A binder for this site on 14 kDa phosphohistidine phosphatase, from Sauria, faces a mixed chemical problem. Basic side chains, acidic side chains and exposed aromatic and aliphatic groups share one surface, and any charge stripped of water needs a suitable partner. All structures and binding effects described here are inferred by computation, not observed.

The target sequence is: MAAALQRVPDVEIDAGGVFKYVLLRVRPRGDAGTGKDVVRGHGWAEYHADIYDRAAAELEPQGLDCECLGGGRISHRSQEKKIHVYGYSVGFGRANHSVTTEKLKAKYPDYEITWADEGY

The starting binder, a nanobody, is: DVQLVESGGGLVQAGGSLRLSCAASGFTFSSYSMYWGRQAPGKGREWVSGIESRGLYTAYAKSVKGRFTISRDNAKNTLYLQMNNLKPEDTALYYCARTEGDDVPADYWGQGTQVTVSS

Numbering runs sequentially along each chain, not by an antibody scheme. Residues belong to the binder unless marked as the target's. Each candidate is compared with the current lead, initially the starting binder.

Is G50->V/T58->Q/D103->S bad news for binding? G50 grazes target V90, T58 shares a backbone hydrogen bond with target G91, and D103 forms salt bridges with target K20 and R73. Yes, predicted binding is weaker. No reliable pose emerges, but serine cannot balance those positive charges, which is one plausible cost.

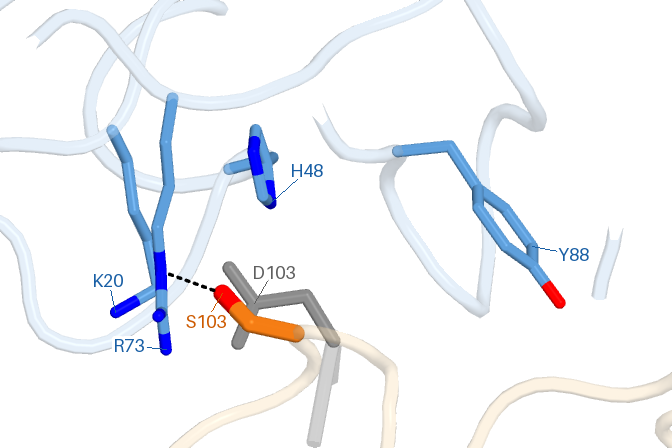
D103->S beside target K20, H48 and R73, with the old side chain gray, the new one orange and target residues blue. Here and below, any dashes link polar atoms that lie close in one sampled model; the text counts only contacts that most of the models share.

Should S33->T/R54->P/D102->L bind worse than the current lead? S33 rests on target V90 and R54 brushes target A49, while D102 pairs with target K20 and hydrogen-bonds to target H48 and V90. Yes, it is expected to bind worse. Its placement is uncertain, and leucine's lack of a polar side chain may contribute.

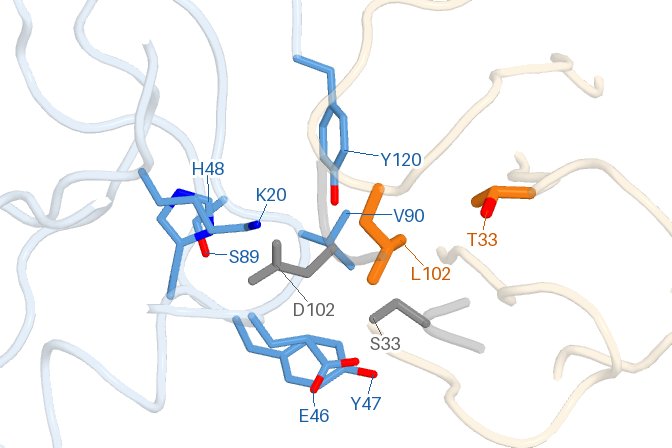
D102->L and S33->T near target K20, H48 and V90.

How does D102->T/D103->Q/P105->I affect recognition? The CDR3 aspartates engage target K20, H48 and R73, whereas P105 has no lasting contact. Predicted recognition suffers. New contacts cannot be assigned, but removing negative charge beside a basic patch is a likely reason.

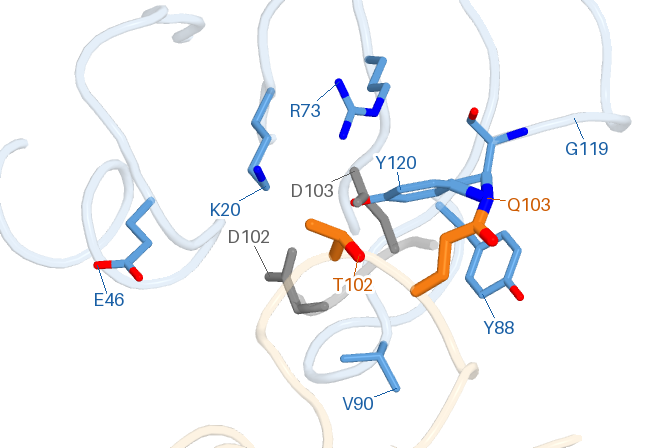
D102->T and D103->Q near target K20, R73 and V90.

How does Y57->E/D102->S/D103->N fare? Along with those aspartates, it replaces Y57, which lies against target A49, Y52, G91 and F92 and hydrogen-bonds to target D53. It fares worse in the prediction. No clear binding mode appears, perhaps because neutral polar groups cannot stand in for the carboxylates.

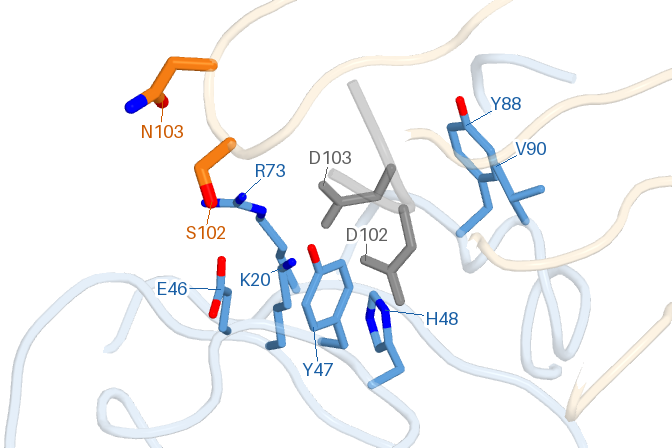
D102->S and D103->N, overlaid on the earlier pose, near target K20, H48 and R73.

Does Y57->H/D102->T damage binding? The tyrosine covers target G91 and F92, and the aspartate engages target K20 and H48. It does; computed binding suffers. The pose is unresolved, and although either replacement could matter, losing D102 is a recurring suspect.

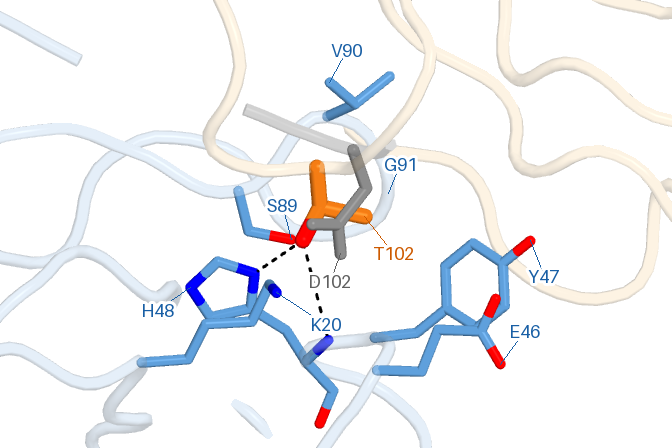
D102->T near target K20, H48 and V90.

How is binding affected by G55->R? This CDR2 glycine has no consistent target contact. Very positively, according to the prediction, and this candidate becomes the current lead. R55 lies against target A49 and forms salt bridges with target D50 and D53. Nearby, S53 gains a hydrogen bond to target Y47, while R54 settles on that ring and pairs with target E46. The replacement comes alone, so it earns the credit: a long, positive side chain probably complements the acidic helix and helps seat the whole loop.

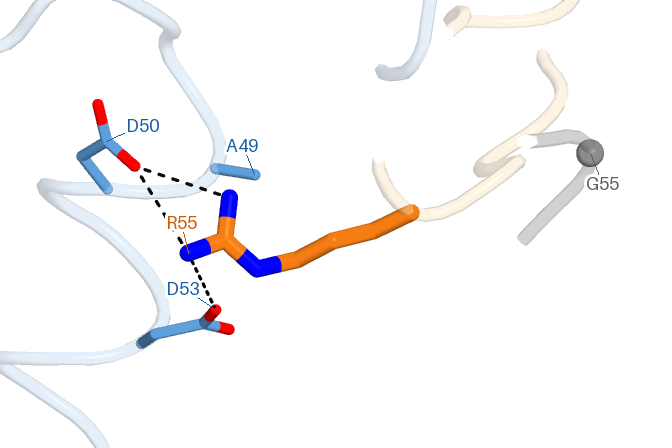
G55->R beside target A49, D50 and D53, with the old binder overlaid on the new pose.

Is R55->K/D102->R bad news? R55 pairs with target D50 and D53, and D102 with target K20. Yes, predicted binding is far weaker. There is no dependable pose. Lysine preserves the charge at 55, so the charge reversal beside target K20 seems the likelier cause.

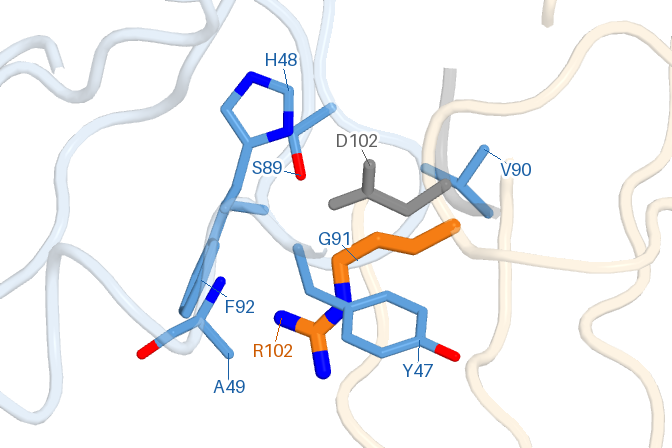
D102->R near target Y47, H48 and V90.

Should S33->W/D102->Y bind worse than the current lead? S33 touches target V90, and D102 sits against target Y47 and H48. Yes, it is expected to bind much worse. The binder cannot be placed reliably, possibly because large rings crowd space that suited small polar groups.

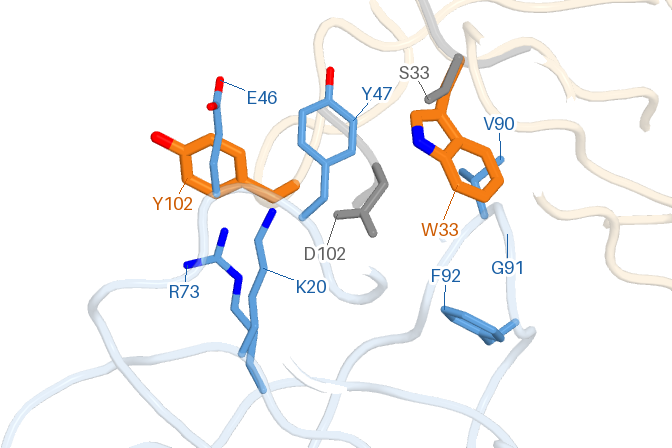
D102->Y and S33->W, overlaid on the earlier pose, near target K20, Y47 and V90.

What does Y57->H/V104->P/P105->E do to recognition? Y57 spans the target's helix and its G91 and F92, while V104 and P105 only skim target Y88 and Y120, respectively. Modelled recognition improves, and all three replacements are carried forward. H57 keeps the loop contacts but gives up the helix. P104 nestles against target Y88, V90 and Y120, and E105 forms a salt bridge with target R73.

Elsewhere, Y35 takes over from S33 on target V90, D103 gains packing and a hydrogen bond at target Y120 as W47 leaves it, and D102 loses its salt bridge with target K20. Better packing and charge pairing in CDR3 probably outweigh the losses, though no replacement is tested alone.

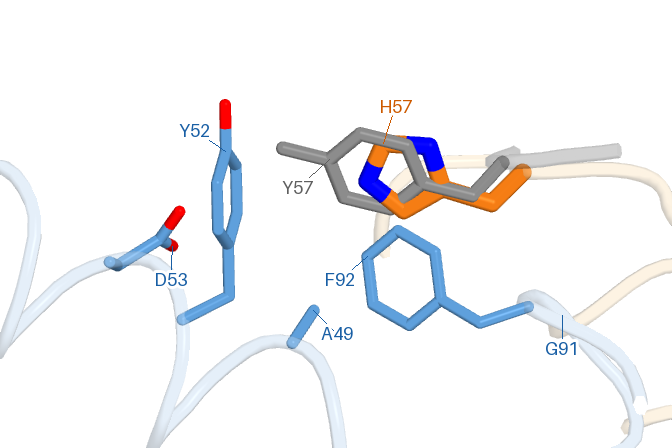
Y57->H near target A49, D53, G91 and F92.

How does I51->F/D102->N/D103->W compare with the current lead? I51 grazes target V90, D102 hydrogen-bonds to target H48, S89 and V90, and D103 pairs with target K20 and R73. It is predicted to fare far worse. F51 remains peripheral, N102 retains only packing on target Y47 and a hydrogen bond to target H48, and W103 lies against target F19, K20 and R73. That packing apparently cannot repay the lost salt bridges and hydrogen bonds.

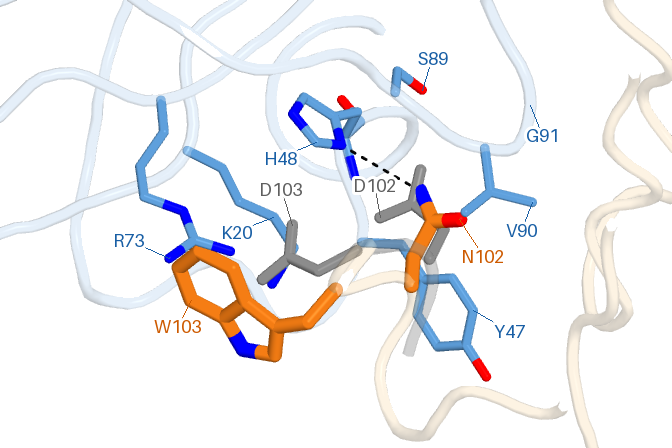
D102->N and D103->W near target K20, H48 and R73.

Does R54->F/P104->M damage binding? R54 pairs with target E46 and D50 and leans on target Y47, while P104 contacts target Y88, V90 and Y120. It does; predicted binding weakens. M104 keeps those partners and adds a backbone hydrogen bond to target Y88, but F54 retains only the ring contact. The missing positive charge is the likelier explanation, though proline's rigidity may also matter.

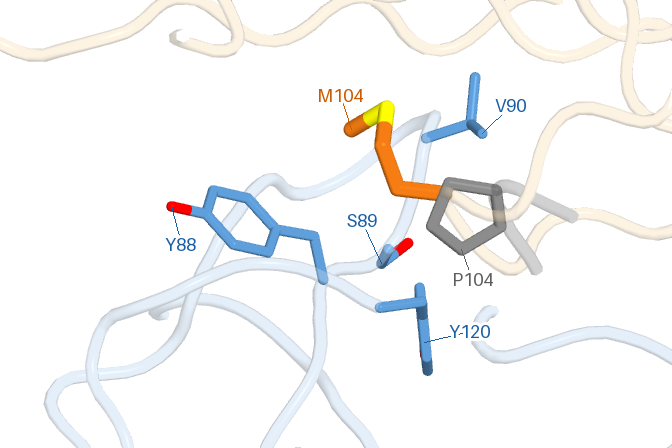
P104->M near target Y88, V90 and Y120.

How is binding affected by G50->F/H57->W/D102->I? G50 skims target V90, H57 covers target G91 and F92, and D102 hydrogen-bonds around target H48. Very negatively, the computation suggests. No convincing pose results; added bulk and lost hydrogen bonds could both contribute.

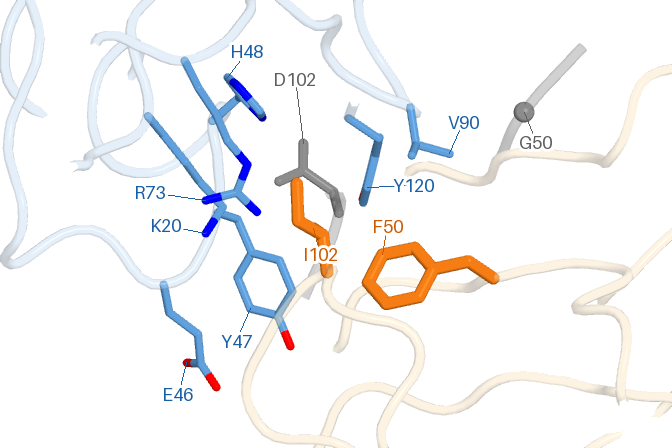
D102->I and G50->F near target Y47, H48 and V90.

Is S31->N/T58->G/T99->V bad news for binding? The old residues lightly touch target Y47, G91 and V90, respectively. Yes, the predicted loss is large. The new residues make similarly faint contacts, yet Y35 leaves target V90, and the salt bridges from R54 to target E46 and R55 to target D50 disappear. Contacts at the replaced positions do not explain this.

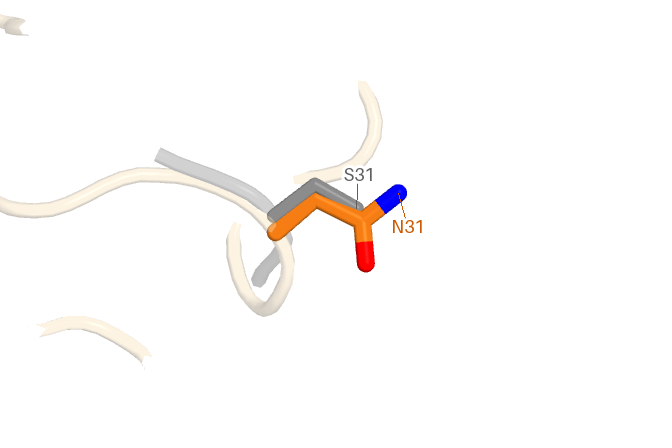
S31->N, with no target residue close enough to be drawn.

Should R55->H/D102->F/P104->I bind worse? R55 pairs with the target's acidic helix, D102 hydrogen-bonds to target H48 and S89, and P104 rests on target Y88, V90 and Y120. Yes, far worse binding is expected. The pose is uncertain, but a mostly neutral histidine and a nonpolar phenylalanine probably weaken polar anchors in both loops.

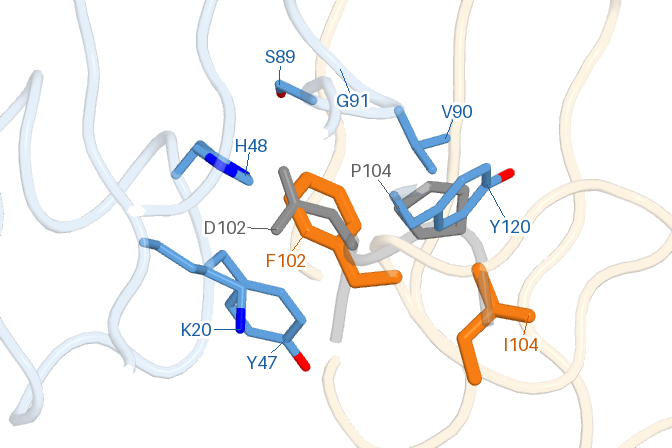
D102->F and P104->I near target H48, V90 and Y120.

How does T99->I/G101->L affect recognition? T99 just reaches target V90, and G101 brushes target E46 and Y47. Predicted recognition suffers greatly. With no trustworthy pose, contacts offer no explanation, though larger side chains might distort the turn leading into D102.

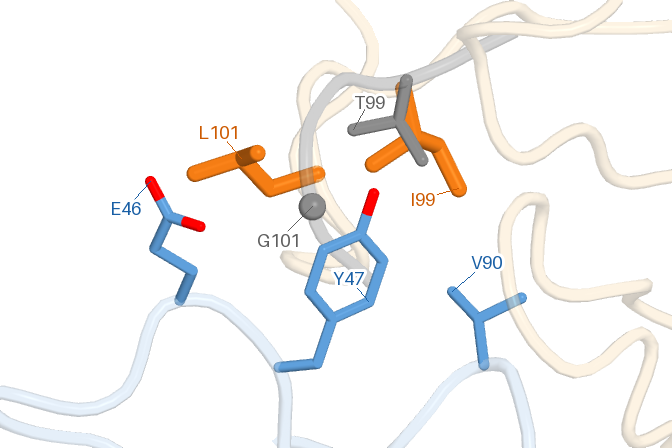
G101->L and T99->I near target E46, Y47 and V90.

How does S33->M/E52->A/G101->V fare? S33 and G101 lie at the edge of target Y47, while E52 presses against target Y47 and G91. It fares much worse in the prediction. Its position is unresolved; lost packing at 52 or restricted backbone geometry at 101 could be responsible.

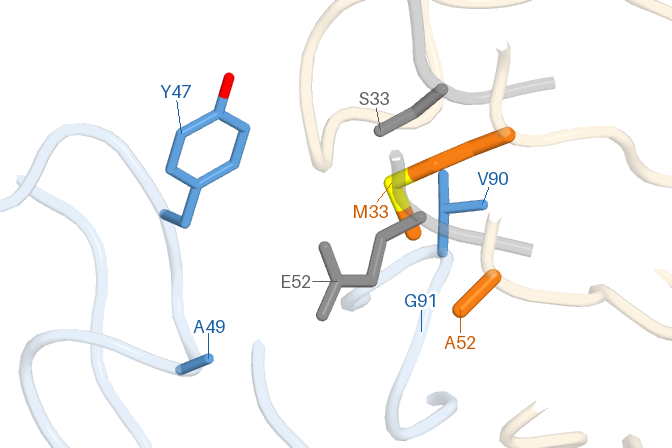
E52->A and S33->M near target Y47, V90 and G91.

Does E52->Q/H57->Y damage binding? E52 contacts target Y47 and G91, and H57 contacts target G91 and F92. It does; computed binding falls sharply. No reliable pose remains. Since earlier leads accommodate Y57, suspicion falls on the lost charge at 52, although tyrosine may fit differently in this background.

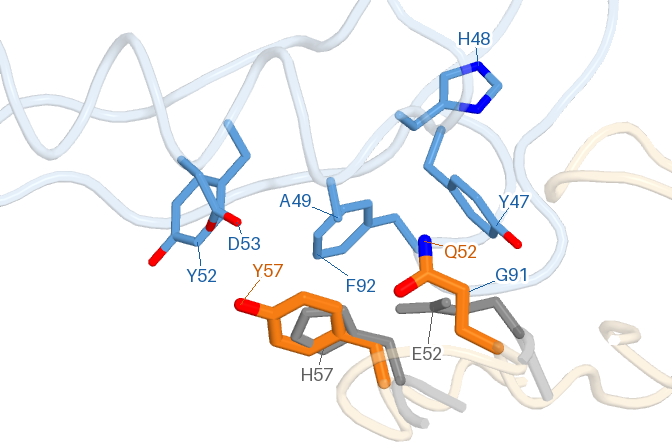
H57->Y and E52->Q near target Y47, G91 and F92.

How is binding affected by S53->N/E100->K? S53 hydrogen-bonds to target Y47, and E100 has no persistent target partner. Positively, by prediction, and both replacements join the current lead. N53 keeps the hydrogen bond and adds packing against target Y47, while K100 still lacks a steady contact and D103 loses its hydrogen bond to target Y120. A closer fit at 53 or the shift in overall charge may help; the two cannot be separated.

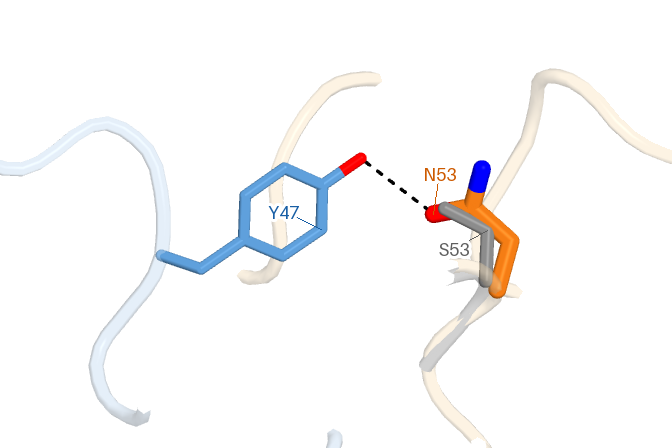
S53->N beside target Y47.

The best design carries G55->R, Y57->H/V104->P/P105->E and S53->N/E100->K. It has a confidently modelled interface and is predicted to bind far better than the start.

Its sequence is: DVQLVESGGGLVQAGGSLRLSCAASGFTFSSYSMYWGRQAPGKGREWVSGIENRRLHTAYAKSVKGRFTISRDNAKNTLYLQMNNLKPEDTALYYCARTKGDDPEADYWGQGTQVTVSS

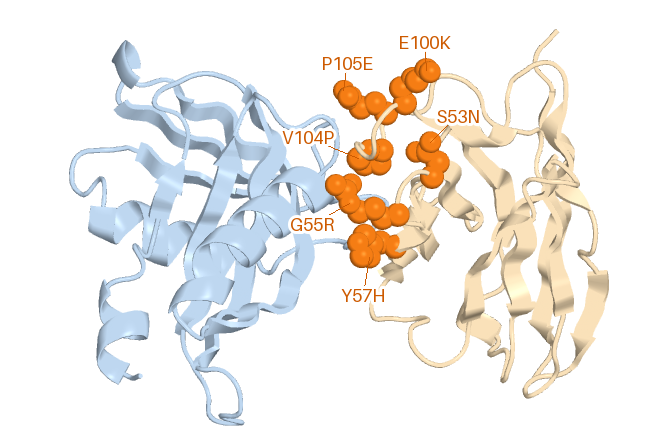
The whole final complex, with the target pale blue, the binder pale orange and side chains that differ from the start as orange spheres.

The predictions favor a binder that answers each charged patch with the opposite charge. In CDR2, that means arginines at 54 and 55 facing target E46, D50 and D53, with the clearest evidence for R55. In CDR3, it means carboxylates at 103 and 105 facing target K20 and R73, and aspartate at 102 hydrogen-bonding around target H48, S89 and V90.

Close packing completes the favored interface: N53 on target Y47, E52 on target G91, H57 on target G91 and F92, Y35 on target V90, and P104 among target Y88, V90 and Y120. The predictions argue against replacing D102 or D103, neutralising E52 or the arginines, and enlarging G50 or G101. These warnings all come from combined replacements, so the share owed to each position remains uncertain.